Designing a minibinder against toxin HigB-2

The target is toxin HigB-2 from Enterobacterales: MEYLEFIETSVFTRECKKLLTDDEYKEFQSYLLTDPEAGAVIVGTGGCRKIRWAKQDTGKSSGVRAIYYYYSTAGKLYLLLLYSKSEKDSLTNAEKAQLKAVVAGFKE

The starting design is a 73-residue minibinder: ELELDENGIYKISDNVYVDVYFDEDDNIYVGVFFKITDDGKPKILEKLAMDGDEVSKEEAVEIVENFEDYAKR

A model of the two together, with the target as the first chain:
Amino acid sequence: MEYLEFIETSVFTRECKKLLTDDEYKEFQSYLLTDPEAGAVIVGTGGCRKIRWAKQDTGKSSGVRAIYYYYSTAGKLYLLLLYSKSEKDSLTNAEKAQLKAVVAGFKE
Amino acid sequence: ELELDENGIYKISDNVYVDVYFDEDDNIYVGVFFKITDDGKPKILEKLAMDGDEVSKEEAVEIVENFEDYAKR
Repeated sequence: MEYLEFIETSVFTRECKKLLTDDEYKEFQSYLLTDPEAGAVIVGTGGCRKIRWAKQDTGKSSGVRAIYYYYSTAGKLYLLLLYSKSEKDSLTNAEKAQLKAVVAGFKE
Repeated sequence: ELELDENGIYKISDNVYVDVYFDEDDNIYVGVFFKITDDGKPKILEKLAMDGDEVSKEEAVEIVENFEDYAKR
């Protein structure tokens, strides 16, 4: 029996409500269901992935970035962070270390 | 034999290559690992993101060269 469970952090949930409509979020989830490994693995995070996803009604460079962890053996996808390009370009070393610690907790 | 850009493609092993490029929008180096299938088409094996603020291009290449251990297992 295979399935994929989406698990949101409270930070992700709040940003999602600000940045995406319900329909846009459903489309994003559908995309990740189709290809949960589409995002690039961020070195230093214990396997977290970054994916760029364009909003339907905006320009190509104003889309959102999601940070997530795909735990394939557990059938879970953890949606950790969501932000717009205008707010942030890349993760700091402190943010990457925090993600690595969070991911370690998922495995234990 | 490759249909990809002639620049910046590295051979990691006999059948595995990586294309390392800089993504200006996110300020990251991206390493795209792929192999060439019997049809002559690339099949992507994995993508790595490395922060441009934290690594040089030379360091990014070094990281992708050592990633082979993870991809083979």

All structures here are computed models, and the binding outcomes are predicted from them rather than measured.

Design 1 is D23Q/E46R/K47Q/L48M. Binder D23 and E46 form salt bridges with target R52 and R49, respectively. Binder K47 touches target A38, A40 and V41, and binder L48 rests on target V41 and V43. For this variant, predicted binding deteriorates sharply, and no reliable complex emerges. Losing acids and placing an arginine opposite an arginine are plausible causes.

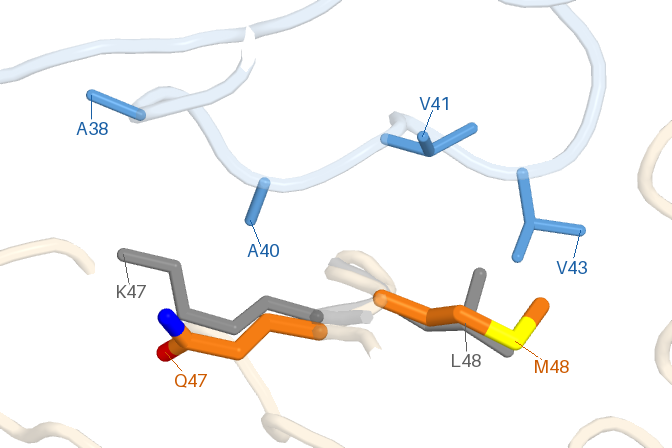
K47Q and L48M near target A38, A40, V41 and V43, with old side chains gray, new ones orange and target residues blue. Each close-up shows one of several predicted models, with close polar atoms joined by dashes; only those that persist from model to model count as bonds in the text.

Design 2, D23W/D26W, replaces the binder's D23, paired with target R52, and D26, paired with target K50, R52 and R65. Predicted affinity turns out far lower, and the binder cannot be placed with confidence. Bulky, neutral tryptophans probably cannot stand in for carboxylates against this basic patch.

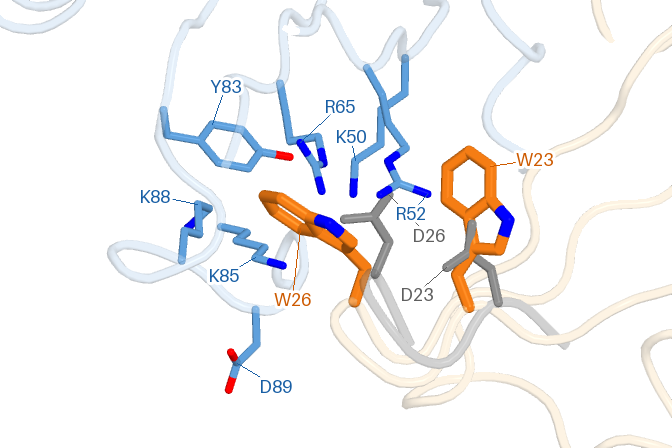
D26W and D23W near target K50, R52 and R65.

Design 3 is I28Q/E46Y/L48Y/A49W. Binder I28 has no lasting target contact, E46 pairs with target R49, and L48 and A49 lie along target V41 and V43, with A49 bonded backbone to backbone. The variant is predicted to perform far worse than the starting design, and its pose is uncertain. Large rings may crowd the paired strands, while the inward or outward effect of I28Q remains unknown.

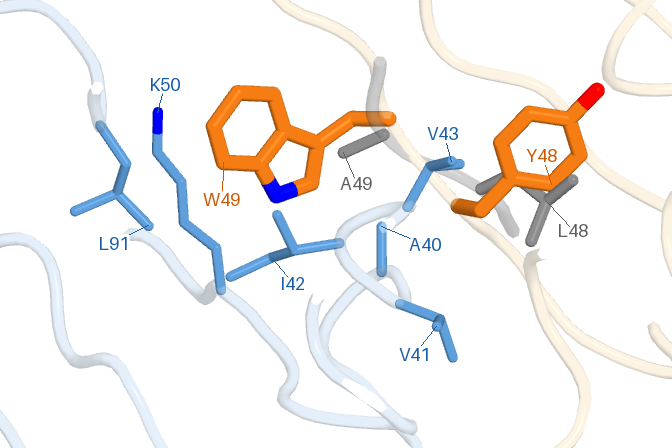
A49W and L48Y near target A40, V41, I42 and V43.

Design 4 is K35R/E46D/A49E/A71K. Binder K35 and A71 make no steady contact, E46 pairs with target R49, and A49 bonds to the backbone of target V41 and V43. The predicted verdict is improved binding, and all four substitutions carry forward. Binder D46 keeps the salt bridge. Binder E49 keeps the backbone bonds, adds packing against target A40, I42 and K50, and forms a salt bridge with K50, which binder D26 no longer packs against. Glutamate's nonpolar stem and charged tip seem well suited here, although its contribution is not isolated.

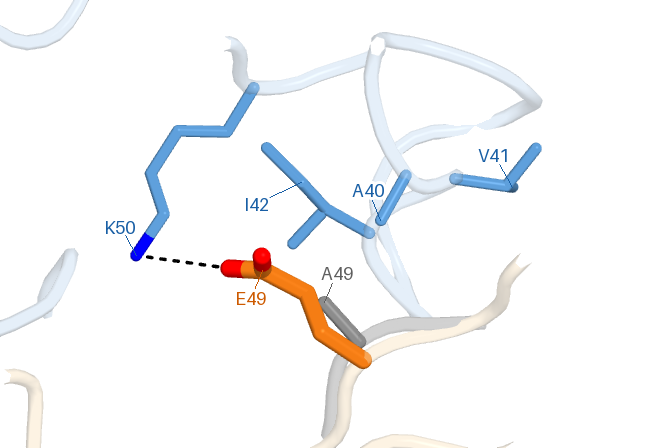
A49E beside target A40, V41, I42 and K50.

Design 5 is D25Y/D26R/D46N/K47P. Binder D25 now rests on target K85, D26 and D46 pair with the target's basic residues, and K47 bonds to the backbone of target V41. Predicted binding deteriorates greatly, with no dependable pose. Charge reversal probably brings repulsion, and proline lacks the amide hydrogen used in strand pairing.

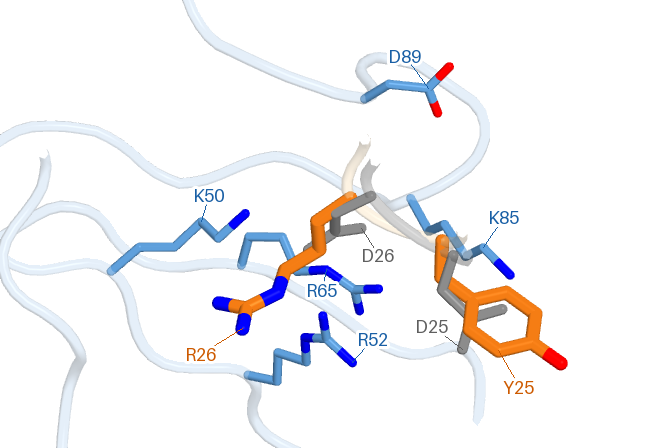
D26R and D25Y, overlaid on the earlier pose, near target K50, R52, R65 and K85.

Design 6 is D25Y/D46T/E49N/E54R. Binder D25 touches target K85, D46 pairs with target R49, E49 with target K50, and E54 with target N93 and K96. Computed affinity turns out much lower, and the model settles on no trustworthy complex. Stripping acids from a surface that faces lysines and arginines is the likely problem.

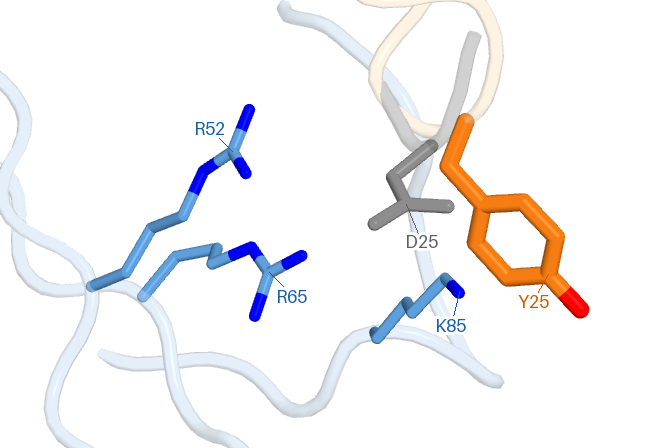
D25Y, overlaid on the earlier pose, near target R52, R65 and K85.

Design 7, S13E/V64A, changes binder residues that make no steady contact. It is predicted to perform on par with the best design so far, which remains design 4. Neither new residue engages the target, and a new contact between binder F67 and target V41 brings no evident benefit.

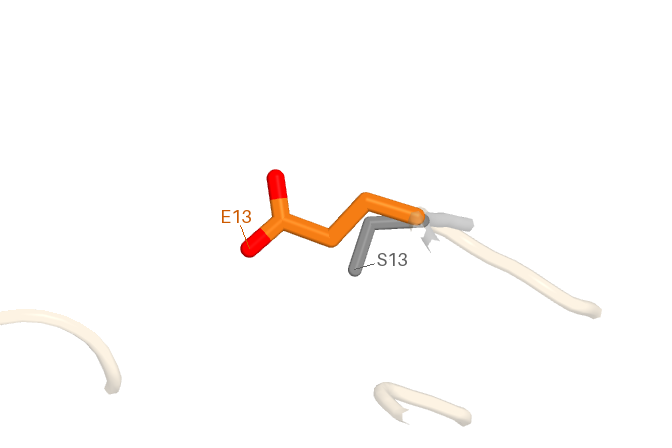
S13E, with no target residue close enough to draw.

Design 8 is D23A/L48F. Binder D23 pairs with target R52, and L48 sits on target V41 and V43. The predicted verdict is reduced binding. Binder F48 still touches both valines, but A23 loses the salt bridge. Binder E49 picks up target R52, D26 lets go of target K50, and binder K71 approaches the like-charged target R49. The disturbed charge network may explain the decline, though phenylalanine could also contribute.

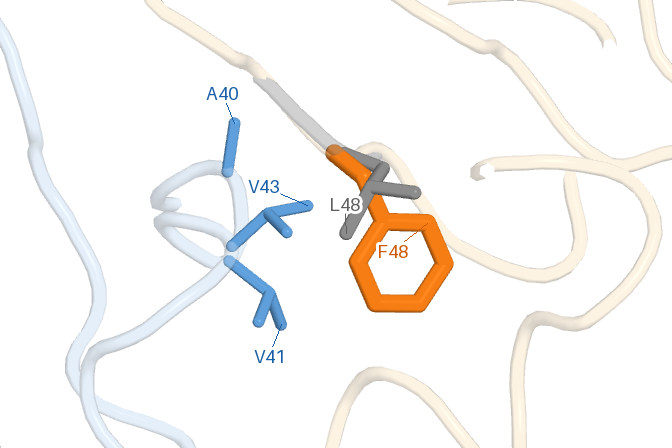
L48F beside target A40, V41 and V43.

Design 9, D5E/N7D/K57E/E65L, alters binder positions with no regular target contact. Binding probably persists about unchanged, so design 4 stays. The new residues remain off the interface, and an added salt bridge from binder D26 to target K85 makes no clear difference.

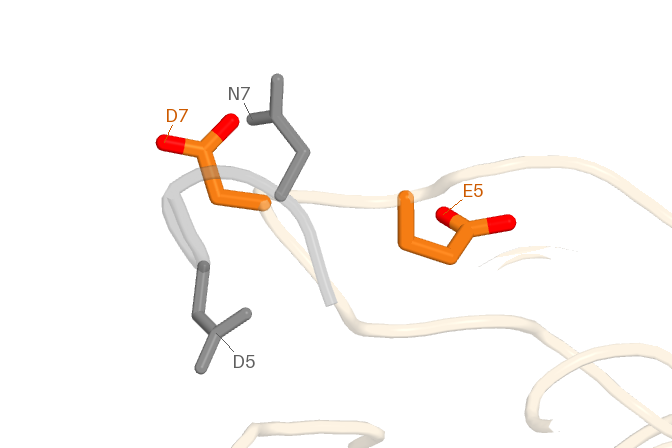
D5E and N7D, with the old binder overlaid on the new pose and no target residue close enough to draw.

Design 10, D23P/D46P, replaces the binder aspartates paired with target R52 and R49. Predicted affinity turns out far lower, without a credible pose. Proline removes both charges and probably distorts the strands that carry them.

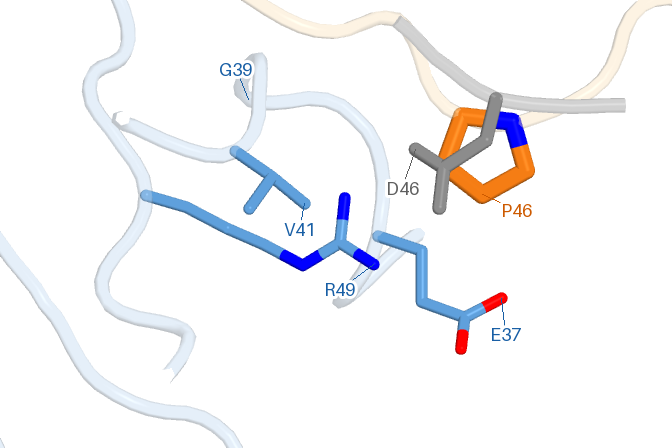
D46P, overlaid on the earlier pose, near target E37, V41 and R49.

Design 11, F33Q/E65L, changes a binder strand residue and a helix residue, neither in steady contact with the target. It is predicted to outperform the best design so far, and both substitutions are kept. Neither new side chain engages the target, but binder Y70 now packs against target V43, and binder K71 against target V41, still close to the like-charged target R49. The binder's second helix may have settled differently. E65L appeared in design 9 without a gain, which points toward F33Q or the combination.

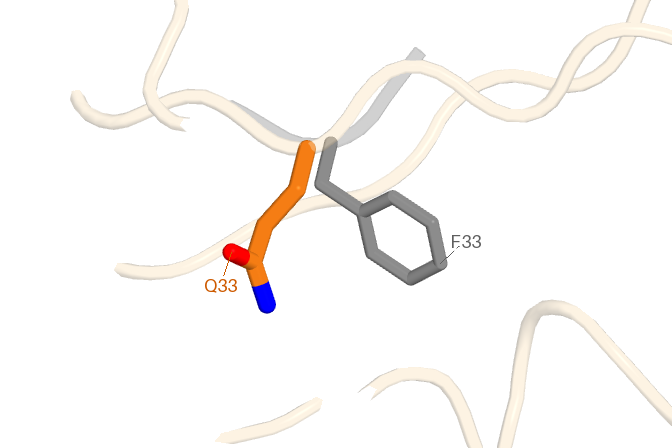
F33Q, with no target residue close enough to draw.

Design 12 is D19H/D46E. Binder D19 has no stable contact, and D46 pairs with target R49. The predicted verdict is weaker binding. Binder E46 keeps the salt bridge but lies near the acidic target E37, and binder Y70 leaves target V43. The shorter aspartate may fit better, though it too can sit near E37, and H19 may share the blame.

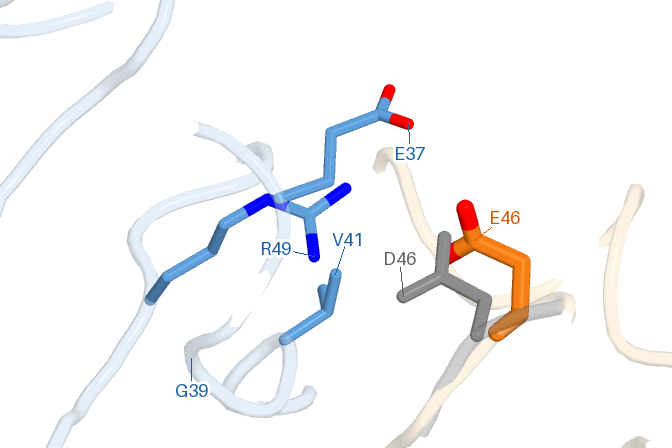
D46E near target E37, G39, V41 and R49.

Design 13, D19Y/G52A, changes binder strand and loop residues that lack steady contacts. Predicted binding improves, and both substitutions carry forward. Neither new residue engages the target, so the contacts do not explain the gain. Alanine may stiffen the loop, but that is conjecture.

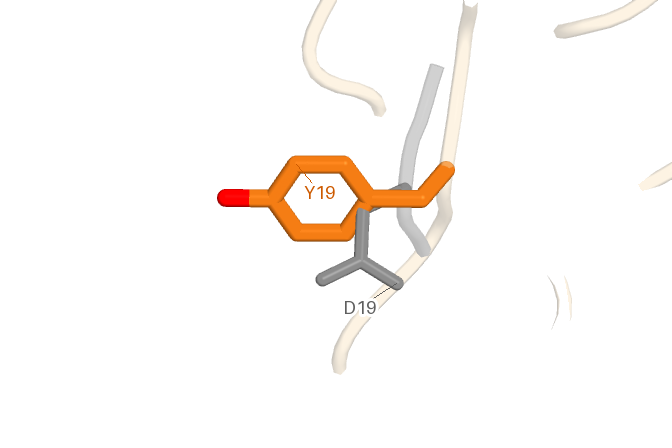
D19Y, with no target residue close enough to draw.

Design 14 is E49W/K71W. Binder E49 lies against target A40, I42 and K50 and bonds to the target's backbone, while binder K71 touches target V41 near R49. Expected affinity turns out far lower, and no convincing complex forms. As in design 3, tryptophan at binder position 49 may be too large, and here it also removes a salt bridge.

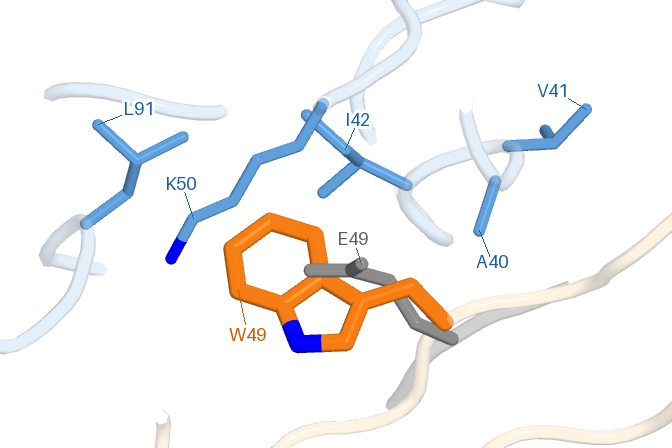
E49W near target A40, V41, I42 and K50.

Design 15, R35K/K57E, involves binder residues outside the interface. It is predicted to perform about as well as design 13, which is retained. Neither new residue makes steady contact, and the harmless return to lysine suggests that K35R mattered little in design 4.

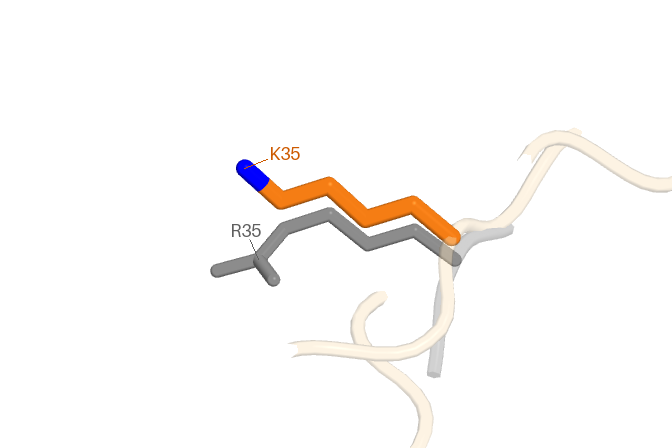
R35K, with no target residue close enough to draw.

Design 16 is L48F/E54Q. Binder L48 covers target V41 and V43, while E54 hydrogen-bonds to target N93 and forms a salt bridge with K96. The predicted verdict is greatly reduced binding. Binder F48 keeps only V41, with binder I63 now touching V43. Binder Q54 hydrogen-bonds to both its partners but has no charge, and binder R73 loses its backbone bond to target G44. Poorer packing and the lost salt bridge may both matter.

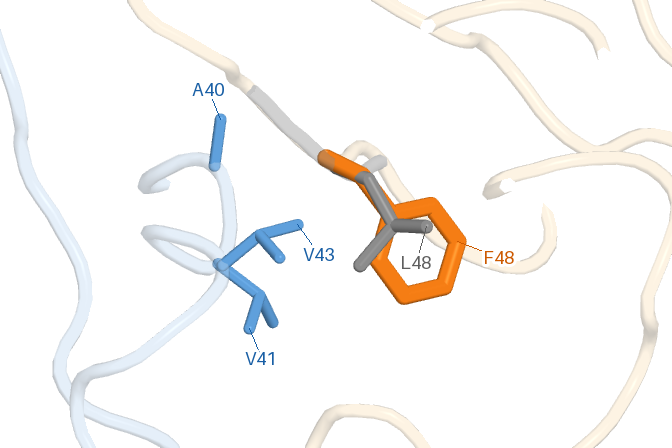
L48F near target A40, V41 and V43.

Design 17 is E54D/Y70K. Binder E54 reaches target N93 and K96, and Y70 only grazes target V43. Predicted binding deteriorates. Binder D54 keeps K96 but loses N93, perhaps because it is shorter. Binder K70 sits near the positive target R49, while binder K71 leaves target V41 and binder R73 releases target G44. Repulsion may be displacing the binder's tail.

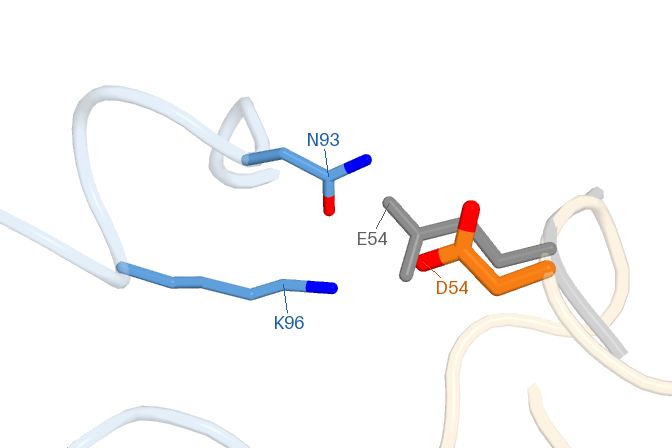
E54D beside target N93 and K96.

The best design overall is design 13, which carries D19Y/F33Q/K35R/E46D/A49E/G52A/E65L/A71K and is predicted to bind far better than the start, with a confidently modelled interface: ELELDENGIYKISDNVYVYVYFDEDDNIYVGVQFRITDDGKPKILDKLEMDADEVSKEEAVEIVLNFEDYKKR

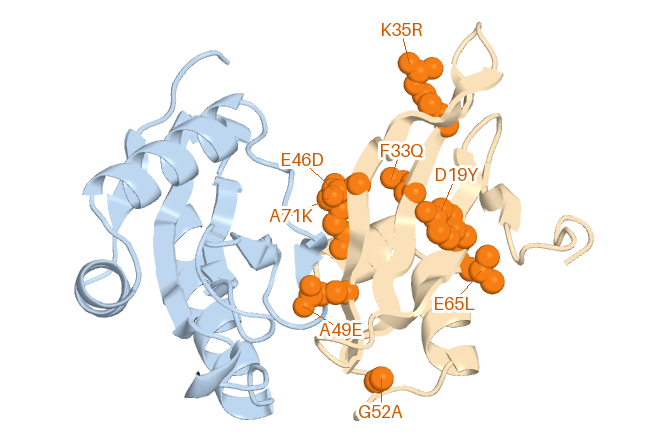
The final complex, with the target pale blue, the binder pale orange and side chains that differ from the start as orange spheres.

The predictions favor a binder strand that pairs with the target's backbone at V41 and V43, through binder positions 47 and 49. Leucine at 48 and methionine at 50 supply nonpolar packing against these valines. The binder's tail adds K71 against target V41 and backbone bonds from R73 to target G44, T45 and G46.

Around this strand, the models favor acids. Binder D23 faces target R52, D26 faces K50, R52 and R65, D46 faces R49, and D51 faces K96. Glutamate suits binder position 49, where it packs against target A40 and I42 and pairs with K50, and position 54, where it reaches target N93 and K96.

The predictions argue against neutralizing or reversing these charges, putting proline in the contacting strands, and placing aromatic rings at binder positions 48 or 49, although every such change was tested alongside others. Positions away from the interface are more tolerant, and some changes there are predicted to help without touching the target.